Side-chain replacements in a minibinder against SecB

The target is the preprotein translocase subunit SecB from Caudoviricetes.

Target sequence: MTDNPYTSCDGLLDATELVDVRFYEVHALRDGTDGEPQWSIRVLTNQADTELQLRFRLELSGGGATYIADAAAVYVLNEAVEVPSDVVKEFAERVGIFAVFPYLRAALGNLANQLGLKRPVLPLLRRGMVRLTPDPSE

Starting binder sequence: SLELVEEYLRFVKETVDRHGWNAYFYLEDKEDLELFLEELRKRNYKVEYFEWDGGRAWTVFVDNRRAER

A model of the two together, with the target as the first chain:
Amino acid sequence: MTDNPYTSCDGLLDATELVDVRFYEVHALRDGTDGEPQWSIRVLTNQADTELQLRFRLELSGGGATYIADAAAVYVLNEAVEVPSDVVKEFAERVGIFAVFPYLRAALGNLANQLGLKRPVLPLLRRGMVRLTPDPSE
Amino acid sequence: SLELVEEYLRFVKETVDRHGWNAYFYLEDKEDLELFLEELRKRNYKVEYFEWDGGRAWTVFVDNRRAER
Repeated sequence: MTDNPYTSCDGLLDATELVDVRFYEVHALRDGTDGEPQWSIRVLTNQADTELQLRFRLELSGGGATYIADAAAVYVLNEAVEVPSDVVKEFAERVGIFAVFPYLRAALGNLANQLGLKRPVLPLLRRGMVRLTPDPSE
Repeated sequence: SLELVEEYLRFVKETVDRHGWNAYFYLEDKEDLELFLEELRKRNYKVEYFEWDGGRAWTVFVDNRRAER
């Protein structure tokens, strides 16, 4: 009945193409921060024209340093139609993070190597690592 | 803590205001949540928040779009 694929996460996945993983920041400072790695991840989104960006900013401290890896998955839509915010949130949780996280992990590994430090170990990527919408099963 | 809320507000300014991002923030302290929401509303941001883990964690969404639903 409806021709608009942008009203659901599954529809959006079928109607878009991942065209880039775009870094906004990579940063490392050998600051002597000790202890088990502590990390956080922040999510940002942006829609402009036919482009949807799902951006993930990872900050990690421990093992002698503080690191930032910040990158976005860039998707192209078939037309310049605003995707509802609840759909974008679900898409970031279920799809976007999985596209970007390996690039974040690789960036941290490279940064740690350049500082002469052990590669920080990130947690296993799992559903719910990014909490943007309620999950009925919880 | 007040330090976390101040950091989040700086991040909102640098991302939402300057570059038009929608941003999501994670909190585990109710007092931090209330302060963050209060400051965001004073500054006329469109905000939503979602509660997790039986009221032990929250996600705050800061919207930058003009055509809000």

Every structure and every change in binding described here is a computed prediction, not a measurement.

1. Does T15N sacrifice binding strength? No, predicted strength improves. Binder position 15, in the first helix, rests against target L44 as either threonine or asparagine, while binder F50 gains contact with target R131 and binder W52 loses some packing. These contacts offer no clear explanation for the gain. T15N enters the parent sequence, the best design so far, on which each new trial builds.

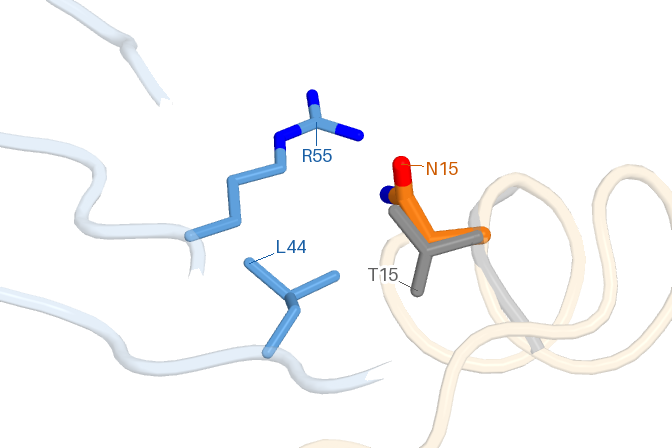
T15N near target L44 and R55, with the old side chain gray, the new one orange and the target residues blue. The close-ups each come from a single predicted structure, whose polar contacts are dashed; only those that persist from model to model count as bonds in the text.

2. Does F11Y+E14F+W52E leave affinity intact? No, predicted affinity drops sharply, and no reliable bound arrangement emerges. In the parent sequence, helical F11 lies against target R42, L44 and R57, E14 has no lasting partner, and W52 on the second strand meets target R131. A hydroxyl added at position 11 may disturb that packing, but the three replacements cannot be judged separately.

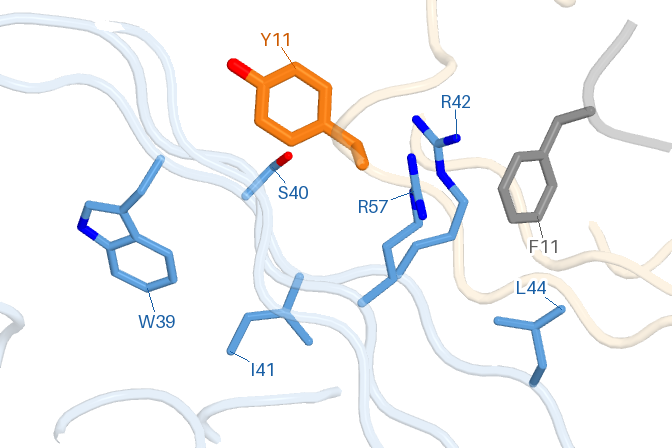
F11Y laid onto the parent's pose, near target R42, L44 and R57.

3. What is the verdict on W21K? Strongly detrimental, by prediction. Binder W21 reaches from a loop across target Y24, L44, T45, N46, Q53 and R55, and with lysine there the binder cannot be placed with confidence. A flexible chain probably cannot cover the surface that the broad indole ring does.

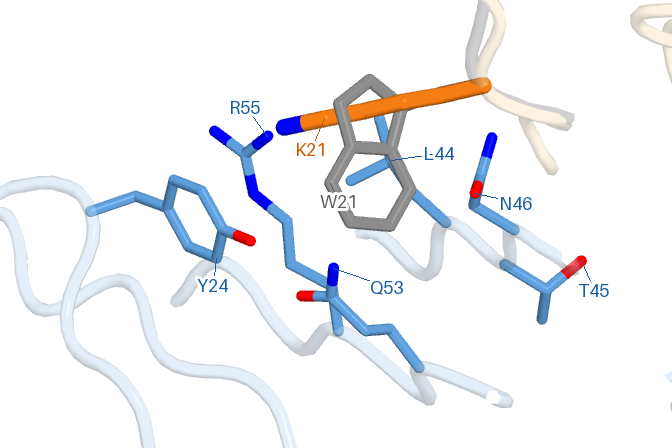
W21K laid onto the parent's pose, among target Y24, L44, T45, N46, Q53 and R55.

4. Does E48G+F61Y compromise recognition of the target? No, predicted recognition is essentially unaffected. Glycine removes the salt bridge from the binder's second strand to target K89, and tyrosine on the third strand only grazes that lysine, where phenylalanine packs against it. Binder R65 also loses its bridge to target E82. These contacts appear dispensable here, but with no gain the parent sequence stays.

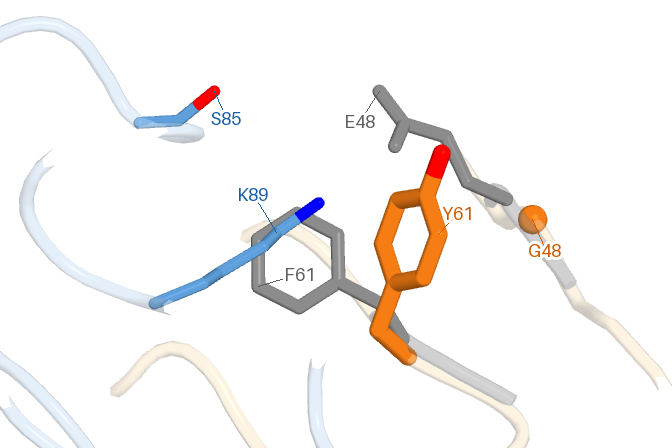
E48G and F61Y beside target S85 and K89.

5. Does N22L+T59W sacrifice binding strength? Yes, modelled strength falls. On the binder's first strand, leucine keeps the backbone pairing with target T45 but cannot make asparagine's side-chain hydrogen bond to it. On the third strand, tryptophan retains threonine's bond to the backbone of target R131 and adds packing against V43, R131 and L132. The lost polar bond, the added bulk or both may be responsible.

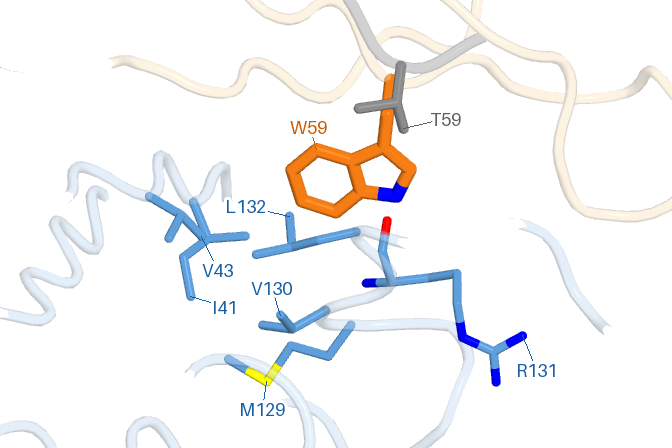
T59W near target V43, R131 and L132.

6. Does E7N+T59I leave affinity intact? No, affinity is predicted to drop. Asparagine removes the helix's salt bridge to target R42, although it also removes a like charge near target E59. Isoleucine gives up the hydrogen bond to the backbone of target R131 and scarcely reaches that residue. Either lost polar contact could account for the decline.

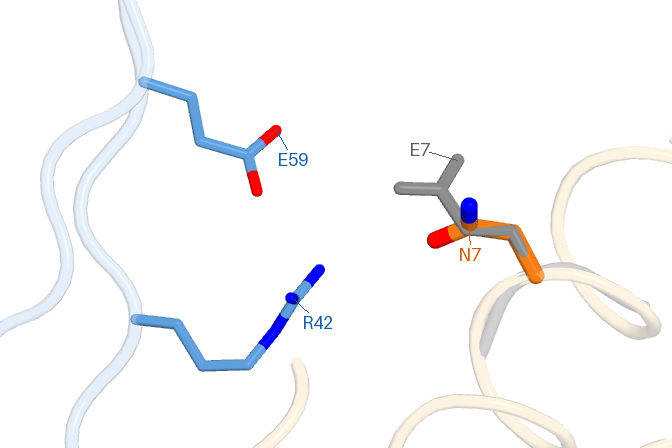
E7N beside target R42 and E59.

7. What is the verdict on A23L? The prediction is strongly detrimental. Both side chains sit on the binder's first strand against target L44, but with leucine the binder shifts. Despite new contacts elsewhere, binder Y8 leaves target R42 and binder N22 loses its side-chain bond to target T45. Leucine's branched shape may fit poorly in these surroundings.

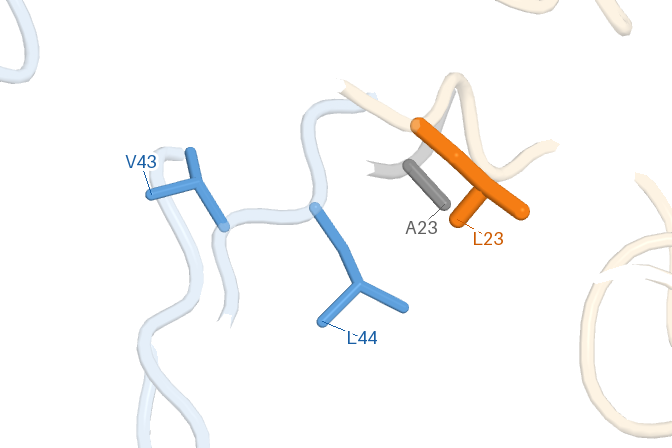
A23L beside target V43 and L44.

8. Does W21D+N22P+R65K compromise recognition? Yes, predicted recognition suffers severely, leaving no dependable model of the complex. Aspartate removes the binder's broad ring at 21, and proline lacks both asparagine's side-chain amide and a backbone NH, threatening the pairing with target T45. Lysine keeps the charge with which binder R65 meets target E82, so the first two replacements are the likelier causes, though neither is isolated.

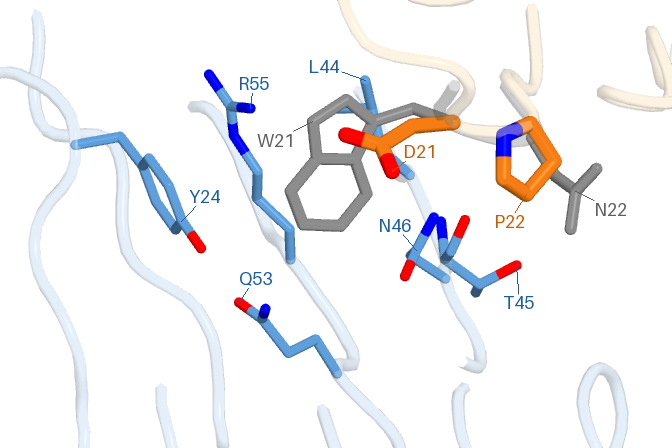
W21D and N22P laid onto the parent's pose, near target L44, T45, N46 and R55.

9. Does N15Y+A23S+Y24L sacrifice binding strength? Yes, computed strength declines. Binder Y15 keeps contact with target L44 and adds packing and a hydrogen bond to R57, whereas serine at 23 all but loses L44. Leucine at 24, on the first strand, preserves tyrosine's backbone bond to target V43 and its packing against V43, K89 and L132. The binder shifts, however, drawing its F11 off target R57 and its F25 off target R42, which may outweigh the gains.

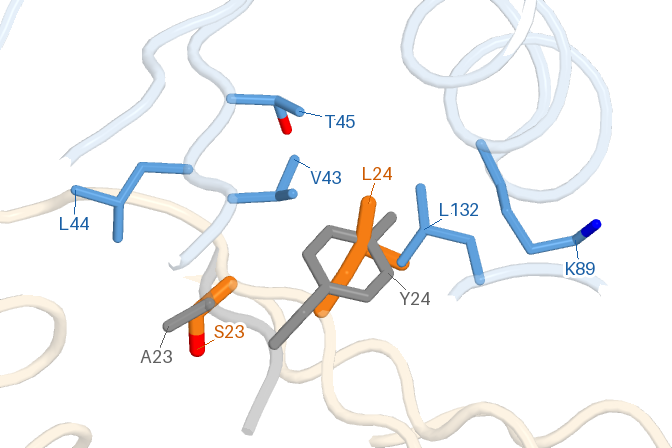
A23S and Y24L near target V43, L44, K89 and L132.

10. Does W21S leave affinity intact? No, expected affinity falls steeply, and the binder's placement becomes uncertain. Serine is small, polar and uncharged, yet it fares poorly just as lysine does. This suggests that the main problem is the loss of the ring lying across the target patch around L44 and R55.

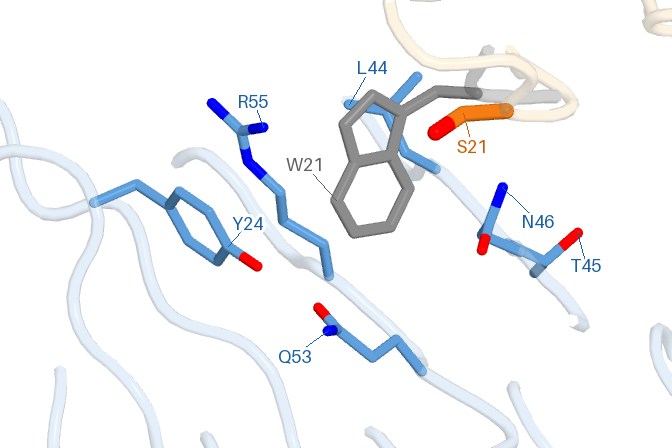
W21S among target Y24, L44, T45, N46, Q53 and R55.

11. What is the verdict on W52Q? About neutral, by prediction. Glutamine trades tryptophan's packing against target R131 for a hydrogen bond to the backbone of target T133. Binder Y26 and D53 take up polar contacts with R131, and binder F50 moves over to target K89. These exchanges seem to balance, and the parent sequence keeps W52.

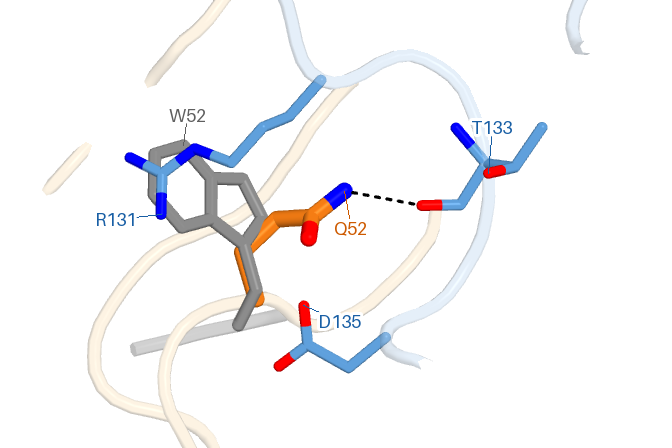
W52Q near target R131, T133 and D135.

12. Does N22Y compromise recognition? Yes, modelled recognition weakens. Tyrosine keeps the backbone pairing with target T45 and leans against that residue, but asparagine's side-chain hydrogen bond is gone. New contacts from binder Y24 to target L44 and T45 do not make up the difference. A small polar side chain seems better suited to this threonine neighbor.

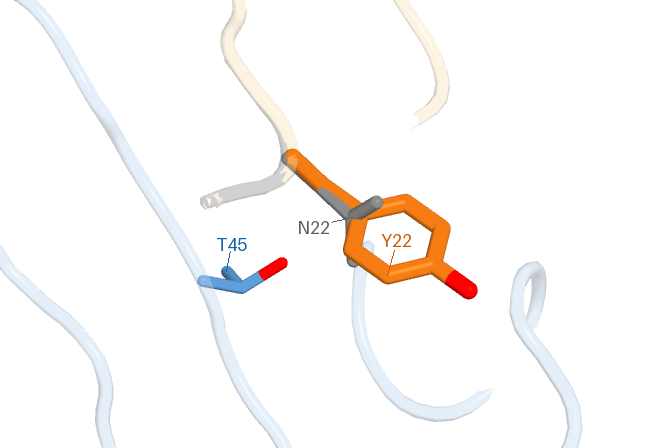
N22Y beside target T45.

13. Does Y24I+F50V sacrifice binding strength? Yes, strength is predicted to fall. Isoleucine retains tyrosine's contacts with target V43, K89 and L132. On the second strand, valine gives up phenylalanine's packing along target R131 to P134 and merely brushes K89, and the binder shifts. Short branched side chains probably fill less of the interface, though the loss of either ring could matter.

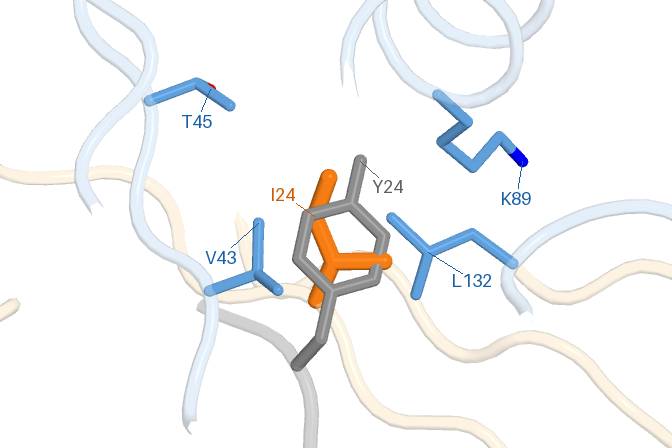
Y24I near target V43, T45, K89 and L132.

14. Does W21L leave affinity intact? No, predicted affinity drops greatly, again with no trustworthy bound structure. Leucine is hydrophobic like tryptophan, so that property alone is apparently insufficient. The target patch from Y24 and L44 to Q53 and R55 seems to need a wide, flat partner.

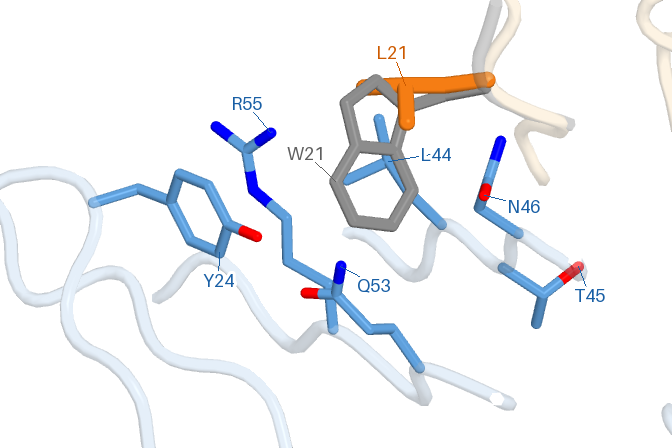
W21L laid onto the parent's pose, among target Y24, L44, T45, N46, Q53 and R55.

15. What is the verdict on F25L+N64K? Beneficial, as computed. Binder N64, in a loop, hardly reaches target N46, whereas the longer lysine hydrogen-bonds to it and to the backbone of target Q47. On the first strand, leucine largely releases phenylalanine's contact with target R42. The binder shifts, its Y24 bonding to the backbone of target S85 and its Y26 meeting target R131. The new bonds plausibly help, though neither replacement is tested alone, and both join the parent sequence.

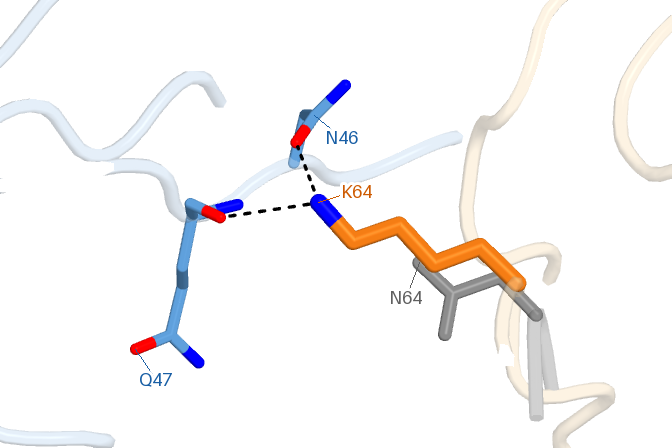
N64K beside target N46 and Q47.

16. Does Y24W+F61N compromise recognition? No, predicted recognition is about the same. Tryptophan keeps the backbone pairing with target V43 and much of tyrosine's packing, exchanging a hydrogen bond to target S85 for one to T45. Asparagine at 61 nearly loses touch with S85, binder G20 loses its bond to target N46, and binder N22 its side-chain bonds to T45. The larger ring may offset these losses, but the parent sequence is unchanged.

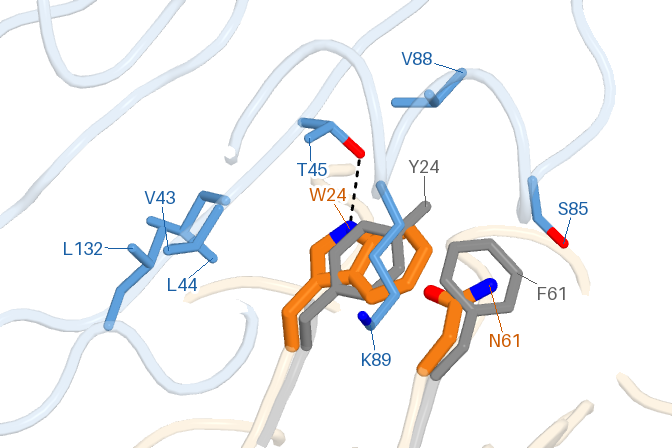
Y24W and F61N near target V43, T45, S85 and K89.

17. Does D17E+A23W+W52E sacrifice binding strength? No, predicted strength improves. Helical position 17 has no lasting target contact before or after. Tryptophan at 23 packs against target L44, which alanine now only grazes, so size alone is unlikely to explain the A23L result. Glutamate at 52 exchanges packing against target K89 and L132 to P134 for a salt bridge to K89, despite the like charge of target E93 nearby. The ring, the bridge or both may contribute, and all three replacements enter the parent sequence.

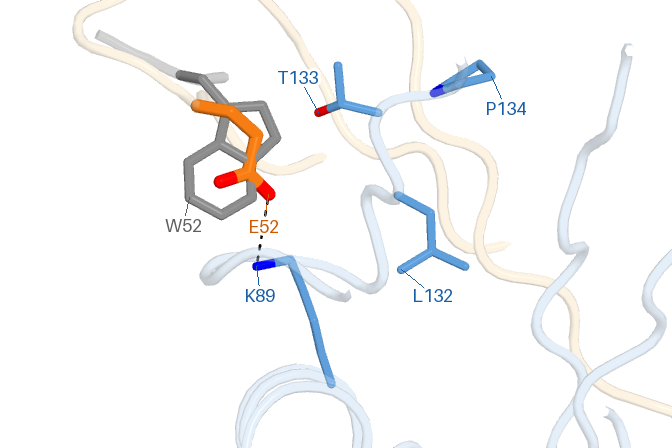
W52E near target K89, L132, T133 and P134.

18. Does Y24S+E52W leave affinity intact? No, modelled affinity drops sharply. Serine keeps the backbone pairing with target V43 but loses tyrosine's packing against V43, T45, V88 and K89 and its bond to S85. Tryptophan at 52 trades the K89 salt bridge for contact with target R131, T133 and P134, and the binder shifts. Since earlier parent sequences accommodate W52, the missing ring at 24 is the likelier cause, though unproven.

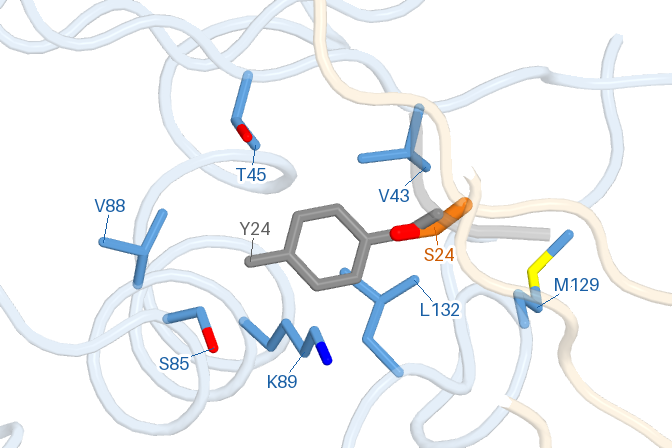
Y24S near target V43, T45, S85, V88 and K89.

The best design overall comes from trial 17. It carries T15N+D17E+A23W+F25L+W52E+N64K and is predicted to bind far better than the starting binder.

Final binder sequence: SLELVEEYLRFVKENVERHGWNWYLYLEDKEDLELFLEELRKRNYKVEYFEEDGGRAWTVFVDKRRAER

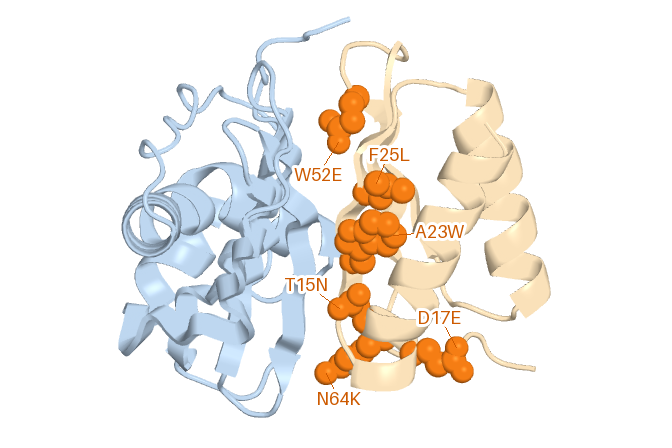
The whole final complex, with the target pale blue, the binder pale orange and the side chains that differ from the start as orange spheres.

What, then, does this target want from a binder? The predictions favor a strand that pairs its backbone with target V43 and T45, preceded by tryptophan at binder position 21. Along that strand they favor asparagine at 22 and an aromatic ring at 24, either tyrosine or perhaps tryptophan. Tryptophan at 23, against target L44, belongs to a favorable combination.

Around this core, the favored design keeps binder F11 against target R42 and L44, and binder F50 against the target helix bearing S85 and K89. Acidic side chains at binder positions 7, 52 and 53 meet target R42, K89 and R131 respectively, while binder K64 hydrogen-bonds to target N46 and Q47. The separate worth of these contacts is less certain, and binder positions 48, 52 and 61 tolerate some change.

The predictions argue most clearly against lysine, serine or leucine at binder position 21, tyrosine at 22 and leucine at 23. On the evidence of combined replacements, they also discourage a nonaromatic side chain at 24 and a bulky hydrophobic one at 59.